User: The target is a bacterial CMP deaminase: MLVSEKWDSRMMELARHVSGWSKDPSTKVGAVIARQDRTIESMGYNGFPRGVMDTIDRYANREEKYKLVVHAEANAILGARGSVEGMTLYCTLFPCCECAKLIIQSGIKEVVVPSMEKTERFYDSMKATEIMFREAGVKMRVVGQP
The starting minibinder is: NKPLEEELAEVKKMAKDIWDYQDKVQAARDAYFDAKEKENGELTEEEKAEKEAILEFLVSLFEIYMHLRTRQIQLEDLLAQQ

Backbone model:
Amino acid sequence: MLVSEKWDSRMMELARHVSGWSKDPSTKVGAVIARQDRTIESMGYNGFPRGVMDTIDRYANREEKYKLVVHAEANAILGARGSVEGMTLYCTLFPCCECAKLIIQSGIKEVVVPSMEKTERFYDSMKATEIMFREAGVKMRVVGQP
Amino acid sequence: NKPLEEELAEVKKMAKDIWDYQDKVQAARDAYFDAKEKENGELTEEEKAEKEAILEFLVSLFEIYMHLRTRQIQLEDLLAQQ
């Protein structure tokens, strides 16, 4: 009961702070992975891989950016010190279907987002994410809702 | 001048130290309360309150870590501008 509203809001605010570290001038996403006891396991934001030059020109070139960027969810999962099996991922943006695959394979059991509103541009990806989470038993919910 | 490079090195070390300390506190919290539950089946109300207070401390350490990482990124950006 207490896990839902108080800690959801706090964890989402932490994810939003993390998103501000992104160098992407147009799209800033943050993620936090919390253990079942609500302690923090890891965090991630969208950015180029370590050692890859992350100049503004590259972020401005959408085709190149999409080839180079690592999503916040992926960085959070890969940045964990150990297994994230059974943990909760808080993300400031609805996960794309590619990240949904990683979330499932990592053993994360719950994903919390600020909105499930689908955009026309990303509708198919978001629908695929919902289908995969439902079938794999990953609970997806909006911050502050059961 | 060299103060920015020195500050960056200090902030990186502080951030690492806080993160490592947080891990140690987490492990000690887990070990202590897991042993209590194994011994007694469940925690007392006083033990639950202690566990929650340590959780609040752990989140506070994480918030300090976030401030250090924010400063680290700011310094890295300044140094990259030459």

Model: Every structure and binding outcome here is predicted by computation, not measured.

User: Can a binder with aspartate 30 to glutamate and leucine 55 to phenylalanine out-bind the starting design?

Model: No, it is predicted to fall far short. Asp30 sits near the like-charged target Asp37, and Leu55 rests against target Trp7, Arg38 and Thr39. The variant has no reliable bound structure, and neither mutation can be blamed alone. The start remains the working design.

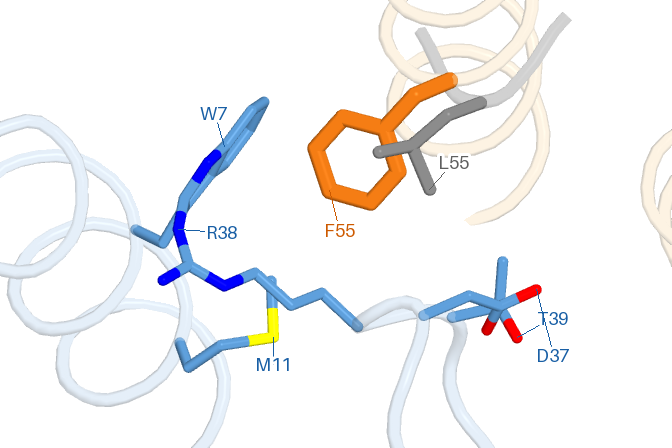
Leucine 55 to phenylalanine, with the old side chain gray, the new one orange, and target residues including Trp7, Arg38 and Thr39 blue. Dashes in these pictures mark polar contacts in a single prediction; the discussion ignores those that don't recur across predictions.

User: Is tyrosine 65 to glutamine a gain or a loss for binding?

Model: A predicted loss, so it is dropped. Tyr65, on the binder's second helix, lies against target Met43. The variant cannot be placed with confidence, but a polar amide probably suits that greasy methionine less than a ring does.

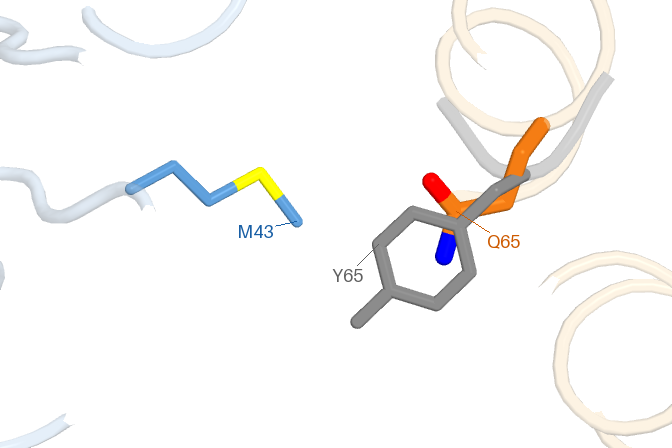
Tyrosine 65 to glutamine, beside target Met43.

User: Is binding preserved with valine 59 to phenylalanine?

Model: Preserved and greatly improved, in the prediction. Val59, on the second helix, touches target Trp7 and Arg10. Phe59 keeps both and reaches target Leu14, suggesting that the ring fills hydrophobic space valine leaves open.

Binder Met66 adds target Val18 and Met43, and binder Thr70 gains a hydrogen bond to target His17. Binder Phe62 gives up Leu14, and binder Glu63 its salt bridge to Arg10. This becomes the working design.

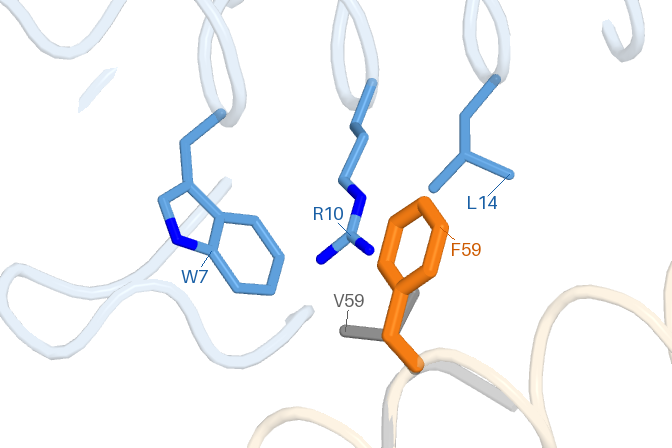
Valine 59 to phenylalanine, with target Trp7, Arg10 and Leu14.

User: If leucine 55 to isoleucine goes in, is the complex more or less stable?

Model: About equally stable, as modelled. Ile55 keeps target Trp7 but lets go of Arg38 and Thr39. New contacts elsewhere, including binder Phe62 with target Leu14, may compensate. Leu55 stays.

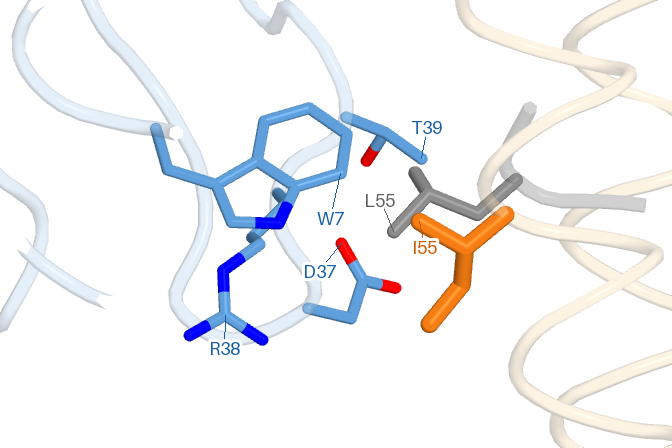
Leucine 55 to isoleucine, with target Trp7, Arg38 and Thr39.

User: Can leucine 55 to tyrosine out-bind the working design?

Model: No, its predicted binding is far weaker. Tyr55 retains leucine's partners and even hydrogen-bonds to the backbone of target Arg38, so its contacts don't explain the loss. Taken with the earlier round containing Phe55, this hints that a ring is too bulky here. Leucine is kept.

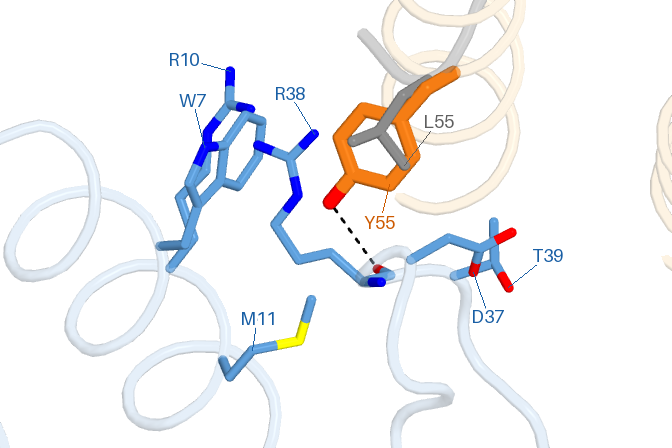
Leucine 55 to tyrosine, near target Trp7, Arg38 and Thr39.

User: Is phenylalanine 59 to isoleucine, with arginine 69 to phenylalanine, a gain or a loss?

Model: A computed loss, and neither is adopted. Ile59 still meets target Trp7 and Arg10 but trades Leu14 for Ile40. Phe69 keeps arginine's contact with target Trp21 and adds Tyr45, while binder Met66 loses target Val18 and Met43. Removing the ring at 59 may be the cause, but this round doesn't isolate it.

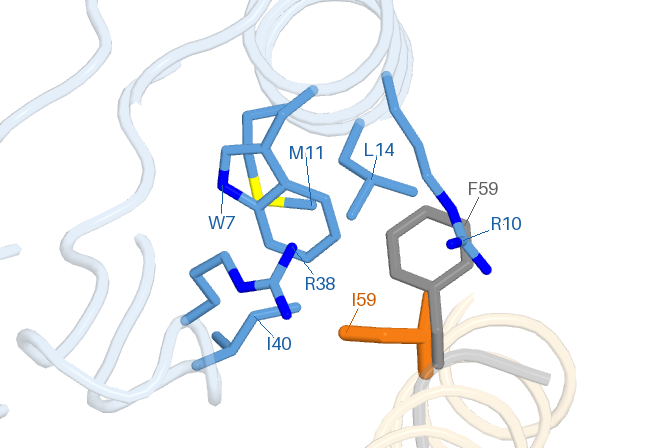
Phenylalanine 59 to isoleucine, among target Trp7, Arg10, Leu14 and Ile40.

User: Is binding preserved with phenylalanine 59 to methionine alone?

Model: No, predicted binding is reduced. Met59 also swaps target Leu14 for Ile40, and binder Glu56 loses a salt bridge to target Lys6. A flexible hydrophobic chain seems an incomplete substitute for a broad, rigid ring, so Phe59 stays.

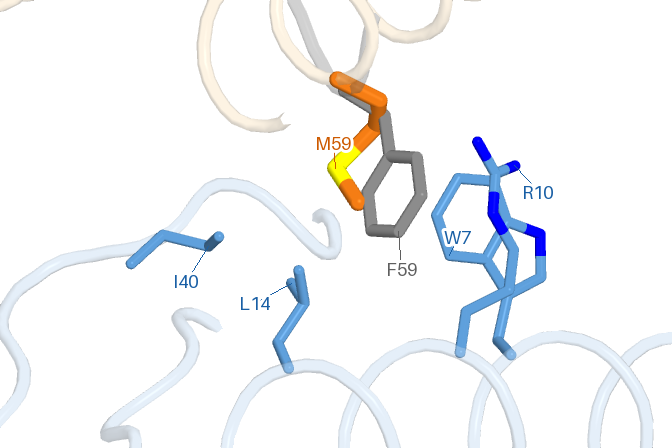
Phenylalanine 59 to methionine, among target Trp7, Arg10, Leu14 and Ile40.

User: Does glutamate 52 to tyrosine make the complex more or less stable?

Model: It is predicted to be about equally stable. Glu52, on the second helix, only grazes target Trp7. Tyr52 leans on that tryptophan and hydrogen-bonds to it and to target Lys6, but such bonds may merely replace ones to water. The working design is unchanged.

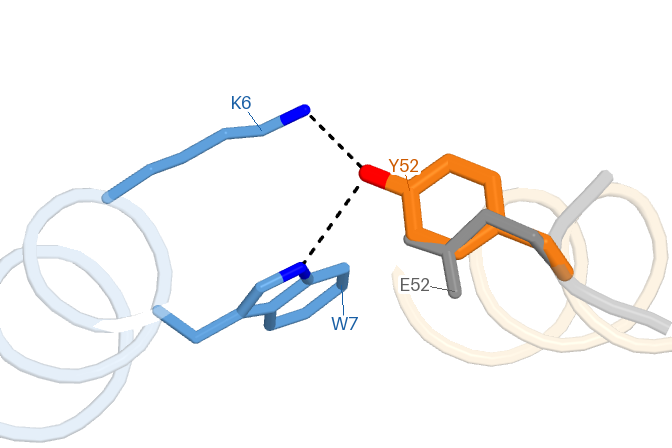
Glutamate 52 to tyrosine, beside target Lys6 and Trp7.

User: Can glutamate 52 to glutamine out-bind the working design?

Model: No, it falls far short in the prediction and is set aside. Glutamine removes a negative charge but, like glutamate, just brushes target Trp7. The contacts don't account for so large a drop.

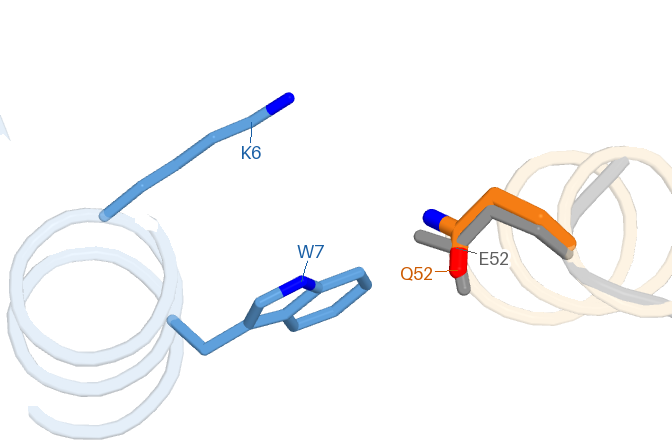
Glutamate 52 to glutamine, beside target Lys6 and Trp7.

User: Is leucine 55 to valine, with threonine 70 to tyrosine, a gain or a loss?

Model: Seemingly neither; the prediction is a wash. The shorter Val55 holds target Trp7 and Arg38 but loses Thr39. Tyr70 replaces threonine's hydrogen bonds to target His17 and Trp21 with packing against Trp21. The mutations could each be neutral or could cancel out, and neither is carried forward.

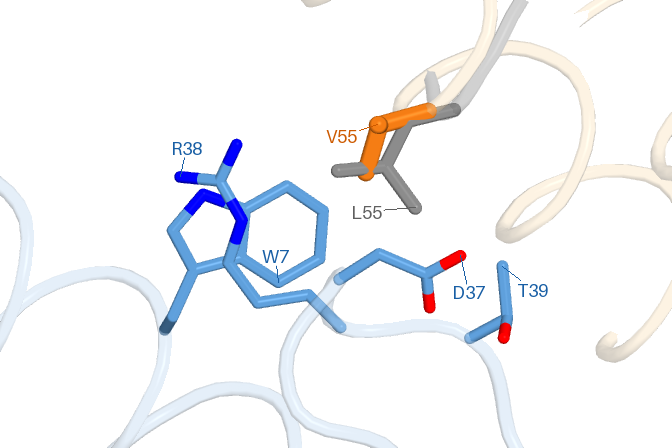
Leucine 55 to valine, with target Trp7, Arg38 and Thr39.

User: Is binding preserved with phenylalanine 59 to aspartate and threonine 70 to serine?

Model: No, it is predicted to be sharply reduced, and both are dropped. No trustworthy complex emerges to show new contacts. Burying a charge where Phe59 meets target Trp7 and Leu14 is probably costly, though the change at binder Thr70, which bonds to target His17 and Trp21, may contribute.

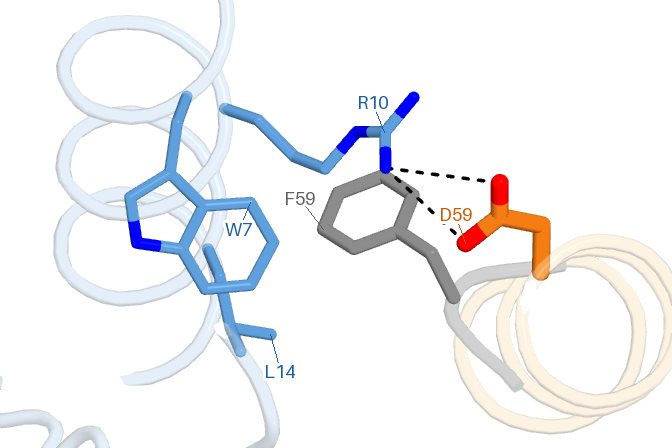
Phenylalanine 59 to aspartate, with target Trp7, Arg10 and Leu14.

User: With phenylalanine 59 to glutamate and arginine 69 to phenylalanine, is the complex more or less stable?

Model: Far less stable, as computed, so the working design stands. The binder's placement is uncertain, leaving open whether Phe69 keeps arginine's contact with target Trp21. Phe69 accompanies a milder loss when paired with Ile59, which suggests that an acid suits position 59 poorly, even with target Arg10 nearby.

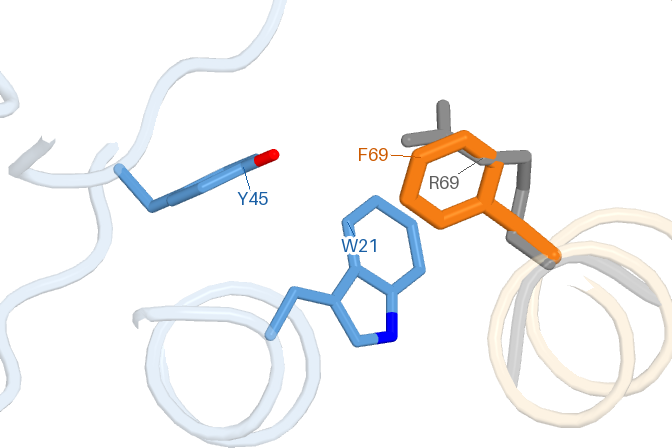
Arginine 69 to phenylalanine, with the variant laid onto the earlier design's pose, near target Trp21 and Tyr45.

User: Can glutamine 26 to lysine, with glutamate 52 to leucine, out-bind the working design?

Model: Yes, it is predicted to. Gln26, on the first helix, hydrogen-bonds to target Arg35 and Thr39. Lys26 lies along both and forms a salt bridge with target Asp37, at the price of a like charge near Arg35. Leu52 has no lasting target contact, and binder Leu55 slips off Thr39.

The salt bridge is a plausible source of the gain, but neither mutation is tested alone. Both join Phe59 in the working design.

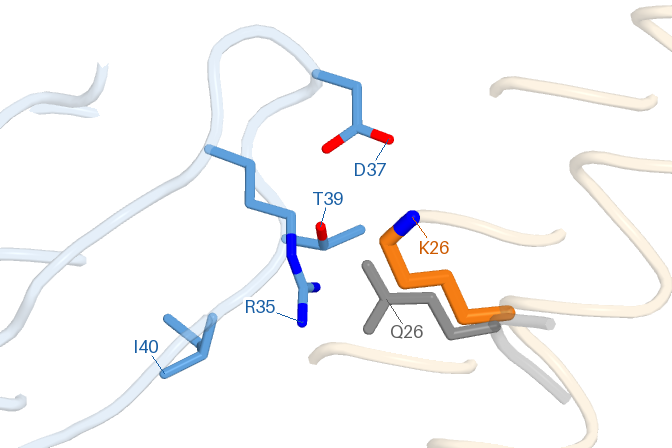
Glutamine 26 to lysine, with target Arg35, Asp37 and Thr39.

User: Is aspartate 23 to proline, with isoleucine 73 to tyrosine, a gain or a loss?

Model: A modelled loss, so neither is kept. Pro23 forfeits aspartate's salt bridge to target Arg81 and may distort the first helix, since proline lacks a backbone amide hydrogen. The binder also docks differently: whereas Ile73 touches target Trp21, Tyr73 meets target Trp7 and Arg10 and hydrogen-bonds to target Glu13.

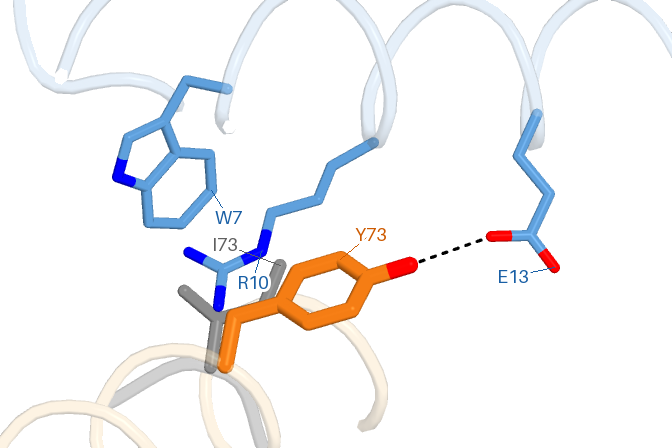
Isoleucine 73 to tyrosine, with the old binder laid onto the new pose, near target Trp7, Arg10 and Glu13.

User: Is binding preserved with phenylalanine 59 to tryptophan and arginine 69 to leucine?

Model: Yes, predicted binding is essentially preserved. Trp59 covers target Trp7, Arg10 and Leu14, as phenylalanine does, and adds Ile40. Leu69 maintains the contact with target Trp21, while binder Asp23 loses its bridge to target Arg81. This fits a preference at 59 for a ring that reaches Leu14, but the working design stays as it is.

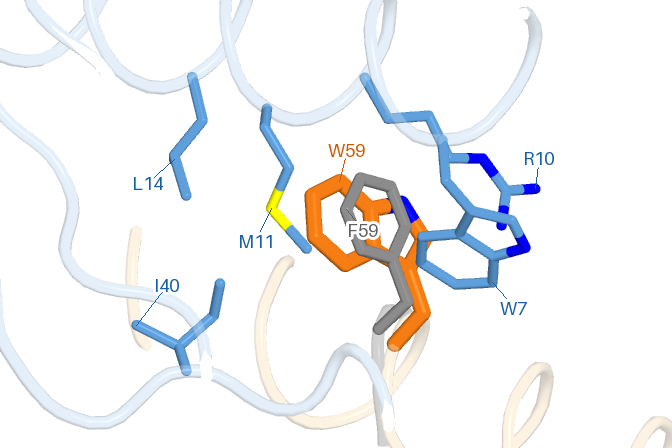
Phenylalanine 59 to tryptophan, among target Trp7, Arg10, Leu14 and Ile40.

User: If tyrosine 65 to phenylalanine goes in, is the complex more or less stable?

Model: It is expected to be about equally stable. Either ring rests on target Met43. Given the loss with glutamine, the ring appears to matter and the hydroxyl to be dispensable. Tyr65 remains.

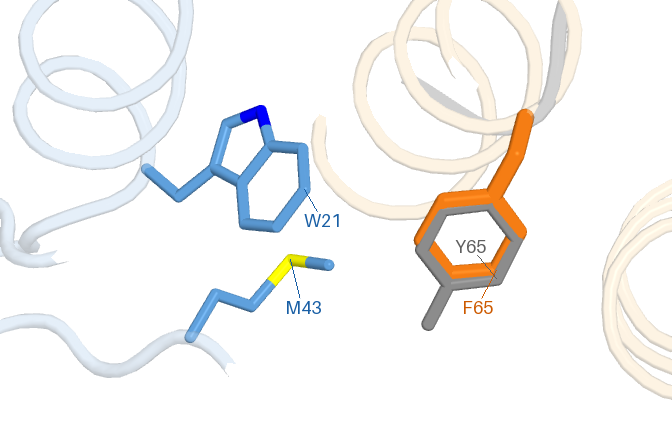
Tyrosine 65 to phenylalanine, beside target Trp21 and Met43.

User: Can phenylalanine 59 to valine out-bind the working design?

Model: No, it is predicted to fall far short. Val59 touches target Trp7 and Arg10 but misses Leu14, and binder Met66 loses target Val18 and Met43. Binder Glu63 regains its salt bridge to Arg10, apparently too little to make up for the lost packing. Phe59 is retained.

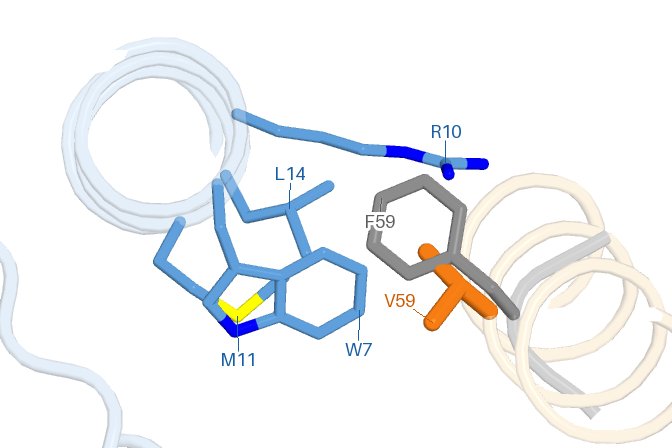
Phenylalanine 59 to valine, with target Trp7, Arg10 and Leu14.

User: Which design is best overall, and what does this target want from a binder?

Model: The best carries glutamine 26 to lysine, glutamate 52 to leucine and valine 59 to phenylalanine. It has a confidently modelled interface and is predicted to bind far better than the start. Its sequence is: NKPLEEELAEVKKMAKDIWDYQDKVKAARDAYFDAKEKENGELTEEEKAEKLAILEFLFSLFEIYMHLRTRQIQLEDLLAQQ

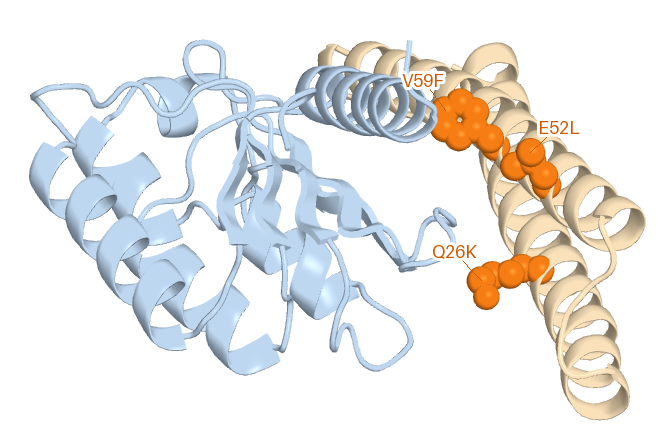
The whole final complex, with the target pale blue, the binder pale orange, and side chains that differ from the start as orange spheres.

The predictions most clearly favor an aromatic ring at binder position 59, spanning target Trp7, Arg10 and Leu14. They also favor an aliphatic side chain at 55, against target Trp7, and a ring at 65, against target Met43. Lys26, bridging to target Asp37, is favored together with Leu52.

In the model, binder Phe62 and Met66 extend the hydrophobic face over target Met43, binder Arg69, Thr70 and Ile73 gather around target Trp21, and binder Asp23, Arg29 and Glu56 supply salt bridges, though none of these is varied alone.

The predictions disfavor non-aromatic side chains at 59, especially valine and probably acids, along with tyrosine and perhaps phenylalanine at 55, glutamine at 52 or 65, and Pro23 paired with Tyr73.